# Nanobody edits against a conserved bacterial cytosolic protein

Target, a conserved cytosolic protein from bacteria: MIYDNLKAMVFELQKSGDTFKLGVLRYFISQVQNKEIELRAQQKPLTDEDVFKVIRKQVKNRKEAAELFEKGGRADLVEKEKKELVVYEEFAKMFPFELEQPVNFPPQNKK

Starting nanobody: EVQLVESGGGLVQPGRSLTLSCAASGFEFYLFVSGWYRQAPGKQRELVAAIDGDLTKYIDSVRGRFTISRDNAKNSIYLQMNSLRPEDTALYYCARGNNFDYSDSDRIYWGQGTQVTVSS

Predicted complex (target, then binder):
Amino acid sequence: MIYDNLKAMVFELQKSGDTFKLGVLRYFISQVQNKEIELRAQQKPLTDEDVFKVIRKQVKNRKEAAELFEKGGRADLVEKEKKELVVYEEFAKMFPFELEQPVNFPPQNKK
Amino acid sequence: EVQLVESGGGLVQPGRSLTLSCAASGFEFYLFVSGWYRQAPGKQRELVAAIDGDLTKYIDSVRGRFTISRDNAKNSIYLQMNSLRPEDTALYYCARGNNFDYSDSDRIYWGQGTQVTVSS
């Protein structure tokens, strides 16, 4: 599974000292494990598609949280959410699935 | 379901030793920072020791007396407590977190705690 490659990144990030990315990865693994528990109750195995659905949810949640913090004048929290979003987008690139477009950014009509 | 179950607490005399154990289910300890906190009556819960891969961290008051370890095959962590003092009397909690210092602590998982009492 591609998910096994993500779990292996824990060891690599510990060695490199990238504590921010490591914290994001560990939180993500926690959410996948919650999903795995839910699927086990339905007698279903975890799949890479299930893992990607968790990534998609985290991407959406980070965009929504950044929007709320911006309205609340919390620039420090907006920057944290945006940094986490970049990390989740990197995780998503490991999978053969596509993220949905953000609803908070209107389409660009020129380049 | 994430669960942490502590055991090994008890009443001991000063200078004696105890080993605390914590078994986890619903996750693998090696993927996270894990460790031990303690709370004495009327005091705030404080970190005692943490382990993240091969890295360990201890508060100054226990350094050299306490040793944290992890057994991945049993999915468990341990706290070996030597040269116990009355000041070590507390409820000891097993914990799992995402950061070495638990400074970004929005998702710390706790056990129920095991009582350690050091008294004559």

The site is a helical surface around target R26. In the starting design, binder D52 forms a salt bridge with this arginine, F32 and N98 lie against it, and L31 and N98 make backbone hydrogen bonds with it. Binder L31 also meets target K7 and V10, while binder R96 hydrogen-bonds to target S30.

Residues are numbered sequentially along each chain, not by an antibody scheme. All structures and effects come from computation, not from experiment.

## R96→H, N99→I, D104→M and Y109→F

If the binder takes the CDR3 edits R96→H, N99→I, D104→M and Y109→F, it is predicted to bind less strongly. Of the original residues, R96 bonds to target S30 and the others only graze the surface. The variant has no reliable pose, so the loss cannot be traced to one edit. The starting design remains the running best.

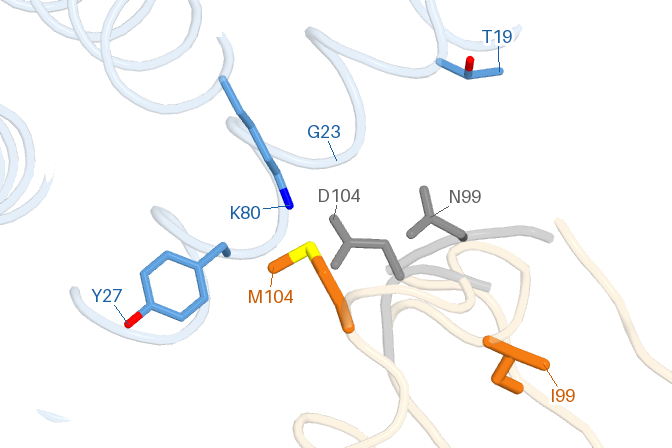
D104→M and N99→I laid onto the earlier pose, with old side chains gray, new ones orange, and target T19, G23, Y27 and K80 blue. In every panel, a dashed line is a polar contact in that particular model; the text follows the consensus of the predictions, so the two can differ.

## D52→L, G53→V, D101→S and R107→P

The modelled interaction of the variant with D52→L, G53→V, D101→S and R107→P loses strength against the running best. In CDR2, D52 bonds to target Q14 and R26, and G53 brushes Q14; the CDR3 pair has no stable contact. Leucine cannot form aspartate's salt bridge, a plausible cost, but the edits are not separated and the new pose is uncertain.

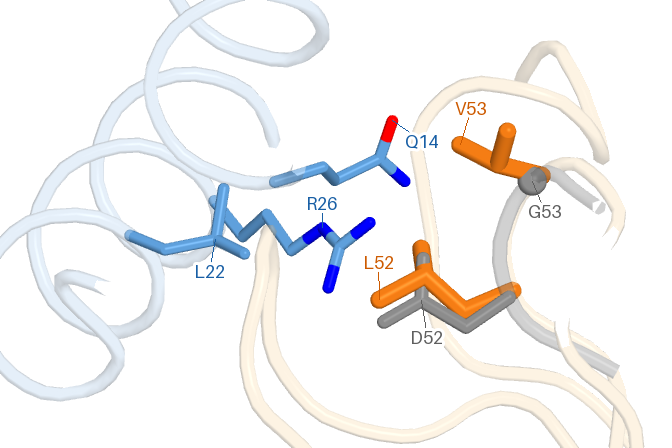
D52→L and G53→V laid onto the earlier pose, beside target Q14, L22 and R26.

## G53→L

The predicted outcome of G53→L for engagement of the target is an improvement. Glycine at this CDR2 position hardly reaches target Q14, whereas leucine packs against both F11 and Q14. Binder D52, D54 and L55 also gain contacts with Q14. A hydrophobic side chain probably helps by covering the target's aromatic ring. This variant becomes the running best.

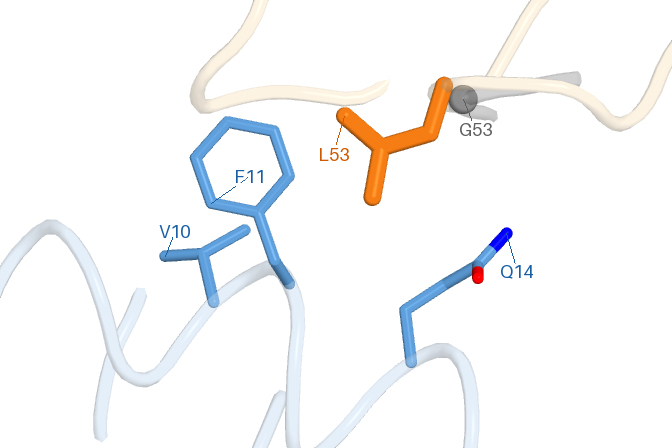
G53→L with target V10, F11 and Q14.

## V33→D

With V33→D, the binder is expected to bind about as strongly as before. Valine in CDR1 only skims target R26, and aspartate forms a salt bridge with it. Binder F32 and N99 gain contacts too, but N98 loses its backbone bond to target R26, and D54 and L55 lose contacts with target Q14. The changes may cancel, and the edit is not kept.

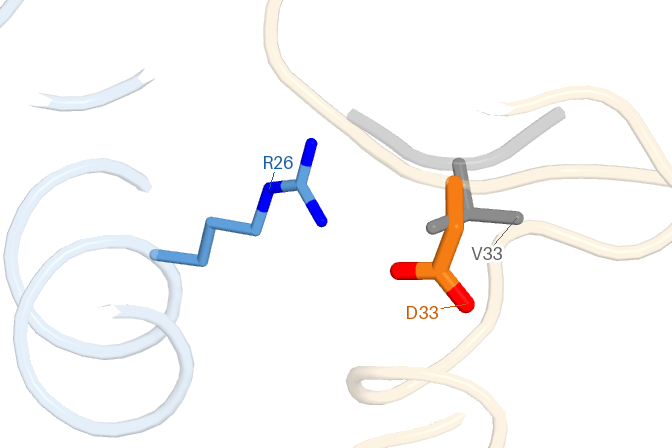
V33→D with target R26.

## D52→K

The computed interaction of the D52→K variant loses a great deal of strength against the running best. The edit replaces the negative partner of target R26 with a positive side chain. No dependable pose emerges, but a lost salt bridge compounded by repulsion is a likely explanation. D52 stays.

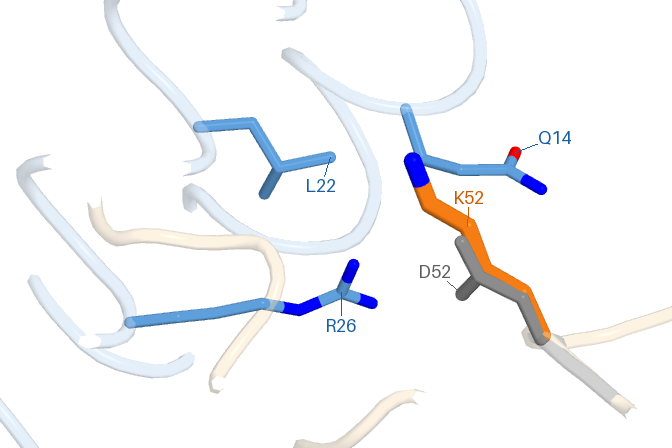
D52→K laid onto the earlier pose, beside target Q14, L22 and R26.

## L31→F, D52→N, R96→N and N98→D

The predicted outcome of L31→F, D52→N, R96→N and N98→D is a large loss. Binder L31, D52 and N98 all engage target R26 beforehand, and R96 bonds to target S30. Disturbing the arginine's partners in all three loops may be too much, although the variant cannot be placed reliably and no single edit can be blamed. None is kept.

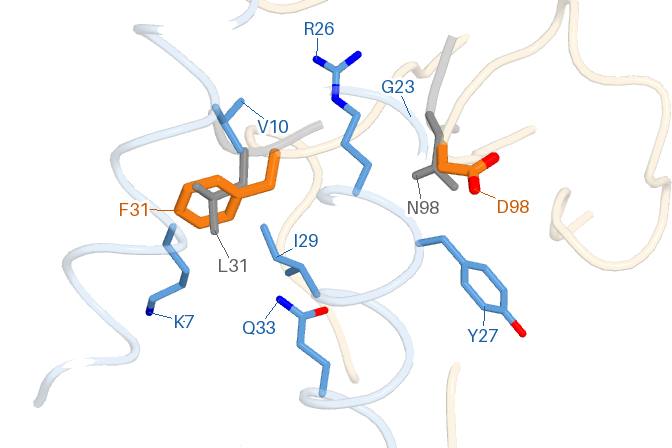
L31→F and N98→D with target K7, V10, G23, R26, Y27, I29 and Q33.

## G26→R

If the binder is edited by G26→R, it is predicted to bind about as strongly. This CDR1 glycine lightly touches target Q33. Arginine brings a positive charge near target R40, and binder D54 and L55 lose contacts with target Q14. These changes look unfavorable and do not explain the even result. The running best is unchanged.

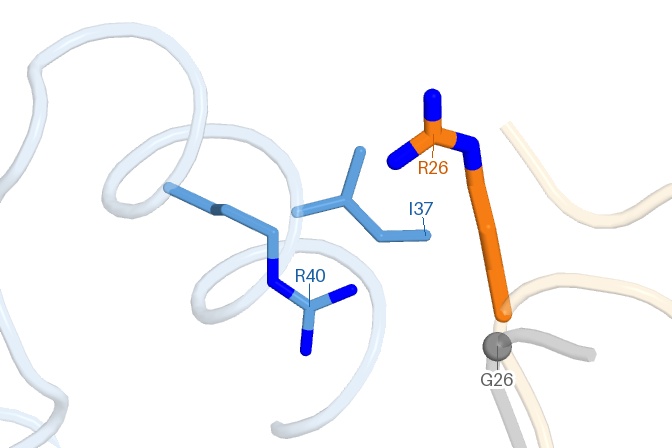
Binder G26→R with target I37 and R40.

## N98→F

The modelled interaction of the N98→F variant gains strength over the running best. Phenylalanine at this CDR3 position preserves asparagine's backbone bond and packing with target R26, and extends the packing to Y27 and S30. Binder F32 also settles against target S30.

The broader fit of the ring appears to outweigh losing the bond from binder R96 to target S30 and the contacts of D54 and L55 with target Q14. F98 joins L53 in the running best.

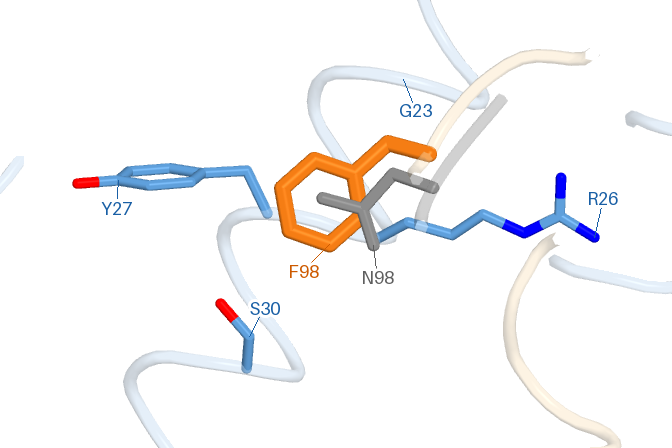
N98→F with target G23, R26, Y27 and S30.

## L31→Q

The computed outcome of L31→Q for engagement is a large loss. Leucine in CDR1 rests against target K7 and makes a backbone bond with target R26, while the glutamine variant has no trustworthy pose. A polar amide may be a poor substitute where leucine can cover the hydrocarbon part of a lysine. The edit is dropped.

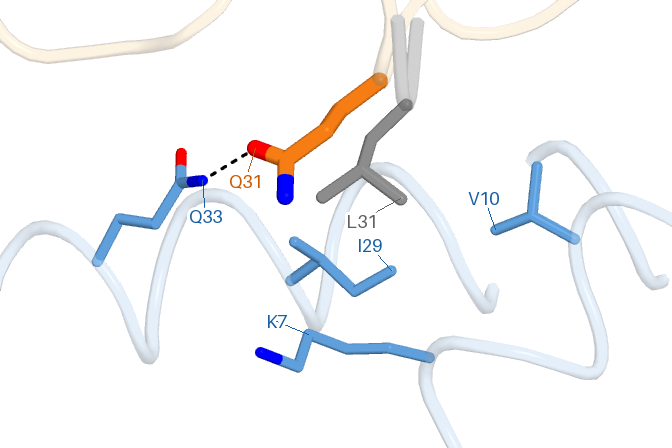
L31→Q with target K7, V10, I29 and Q33.

## G26→F, F27→N, E28→I and D52→T

With G26→F, F27→N, E28→I and D52→T, the binder is expected to bind far less strongly. Binder G26 and F27 make only glancing contacts, but E28 hydrogen-bonds to target Q33 and D52 pairs with target R26. Removing either acid could matter; the new pose is too uncertain to tell. The running best stands.

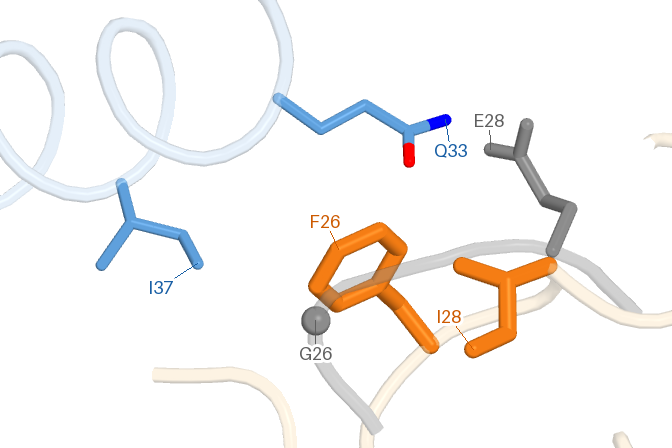
G26→F and E28→I laid onto the earlier pose, beside target Q33 and I37.

## L31→W

The predicted interaction of the L31→W variant roughly keeps the strength of the running best. Tryptophan retains the contacts with target K7 and R26 and adds packing against V10 and F11. Binder D52 and L55 gain contacts with target Q14. The position seems to accept a larger hydrophobic group, though the extra contact brings no clear benefit. The variant is not adopted.

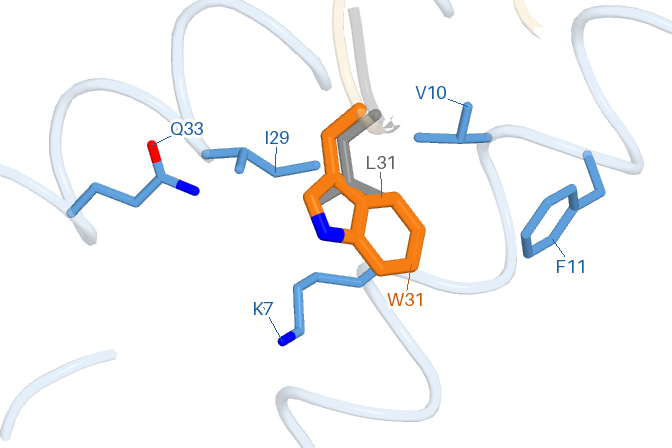
L31→W with target K7, V10, F11, I29 and Q33.

## F29→L, L31→W, L55→R and Y102→F

The modelled outcome of F29→L, L31→W, L55→R and Y102→F is an improvement. W31 again spreads across target K7, V10 and F11. In CDR2, R55 lies against target Q14, which leucine only brushed, and binder E28 gains a backbone bond with target Q33. Binder positions 29 and 102 have no stable target contact before or after.

Since W31 alone makes little difference, the gain presumably needs at least one of the other edits, but none is isolated. All four enter the running best.

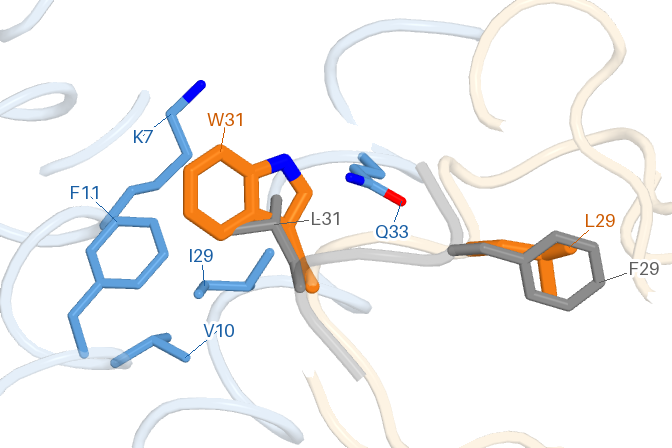
L31→W and F29→L with target K7, V10, F11, I29 and Q33.

## G26→D, F27→L, D52→S and F98→Y

If the binder takes G26→D, F27→L, D52→S and F98→Y, it is predicted to bind far less strongly. The pose shifts. Binder D26 now packs against target I37, L27 stays marginal, and Y98 exchanges packing against target S30 for a hydrogen bond. S52 hydrogen-bonds to target Q14 and R26, but the salt bridge is gone.

Binder E28 also loses its backbone bond to target Q33, and R107 loses both a salt bridge with target E84 and its proximity to the like-charged R62. The new hydrogen bonds may not repay the lost charge pairs. The edits are discarded.

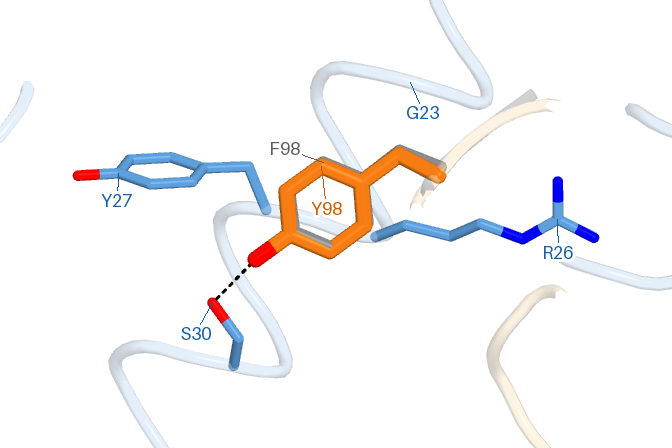
F98→Y with target G23, R26, Y27 and S30.

## F98→D

The computed interaction of the F98→D variant is far weaker than that of the running best. Aspartate keeps the backbone bond with target R26 and the contact with G23, but gives up the ring's packing against R26, Y27 and S30. It forms no salt bridge in return, which suggests that this position needs surface coverage more than charge. F98 stays.

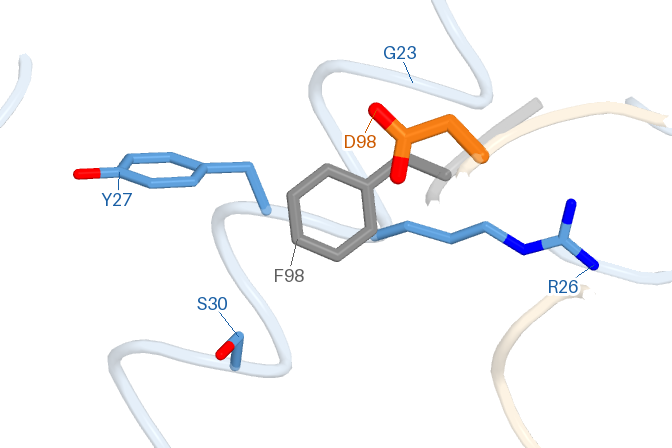
F98→D with target G23, R26, Y27 and S30.

## G26→D, F27→N, F32→M and R107→G

The predicted outcome of G26→D, F27→N, F32→M and R107→G is a large loss. Binder G26 and F27 are peripheral, but F32 covers target R26, I29, S30 and Q33, and R107 engages target Y27 and E84. Losing the flat ring or the long charged side chain could be costly, though the pose is unresolved and the effects are mixed. Nothing is carried forward.

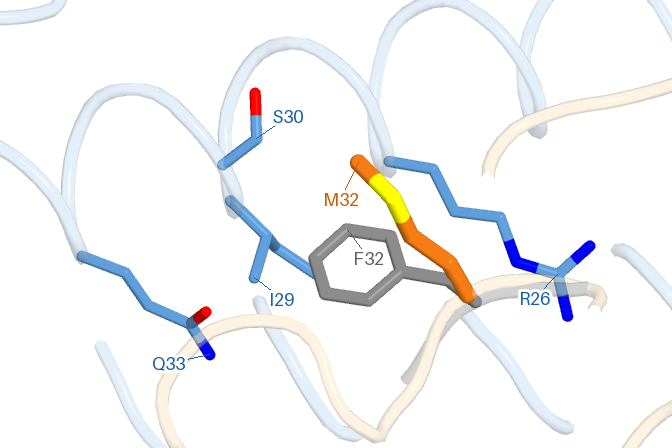
F32→M laid onto the earlier pose, beside target R26, I29, S30 and Q33.

## V33→K

With V33→K, the binder is expected to bind far less strongly. Valine sits at the edge of target R26, and the lysine variant cannot be positioned with confidence. Aspartate is tolerated here in an earlier design, so repulsion from the arginine is a reasonable inference, perhaps worsened by lysine's length. V33 stays.

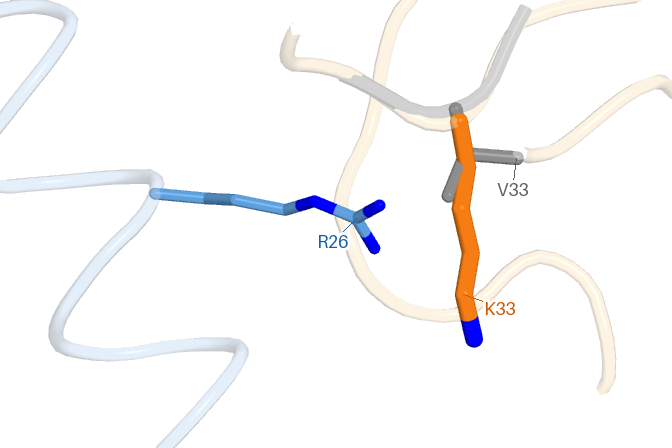
V33→K laid onto the earlier pose, beside target R26.

## D52→L

The modelled interaction of the D52→L variant loses much strength against the running best. Aspartate provides a backbone bond with target Q14 and the salt bridge with R26; with leucine, no credible pose is found. This isolated edit suggests that removing the acid is costly even without adding a positive charge. It is not kept.

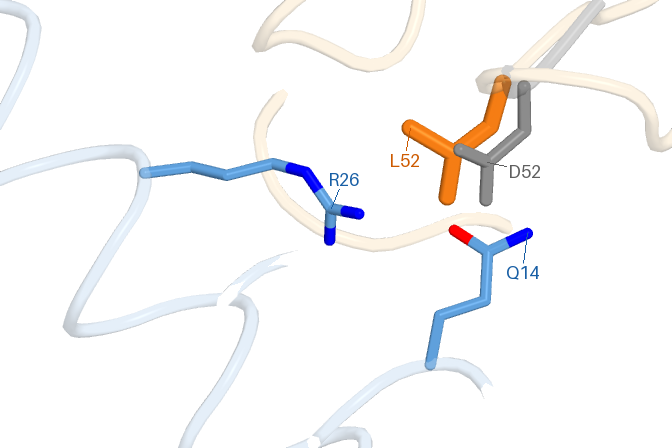
D52→L with target Q14 and R26.

## The resulting design

The overall best carries F29→L, L31→W, G53→L, L55→R, N98→F and Y102→F. It is predicted to bind far better than the start, and its interface is modelled with confidence.

Final sequence: EVQLVESGGGLVQPGRSLTLSCAASGFELYWFVSGWYRQAPGKQRELVAAIDLDRTKYIDSVRGRFTISRDNAKNSIYLQMNSLRPEDTALYYCARGFNFDFSDSDRIYWGQGTQVTVSS

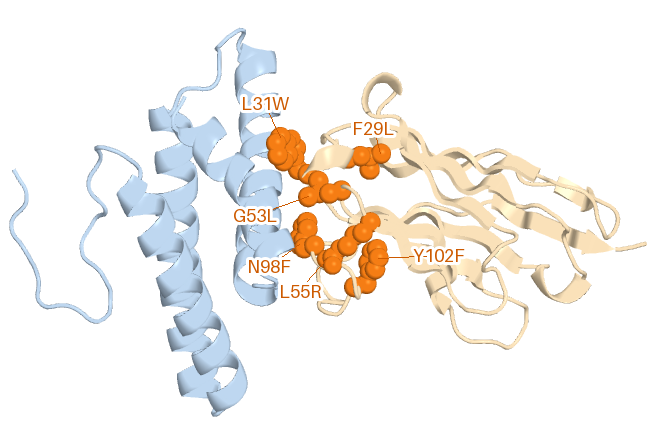
The whole final complex, with the target pale blue, the binder pale orange, and side chains that differ from the start as orange spheres.

## What this target wants

The predictions favor a binder built around target R26, with aspartate at binder position 52 to pair with its charge and phenylalanine at 98 to cover the helix from G23 to S30. Binder F32 packs alongside, and R107 reaches target Y27 and E84, though neither is tested alone.

On the target's K7, V10, F11 and Q14 patch, they favor hydrophobic side chains: leucine at binder position 53, and leucine or tryptophan at 31. Binder R55 adds packing there, but is supported only as part of a group.

The edits to avoid are lysine at binder position 33 or 52, glutamine at 31 and aspartate at 98. Every variant that replaces D52 is predicted to bind less well. Added contacts do not guarantee a gain, since neither a further salt bridge from position 33 nor a larger side chain at 31 improves predicted binding by itself.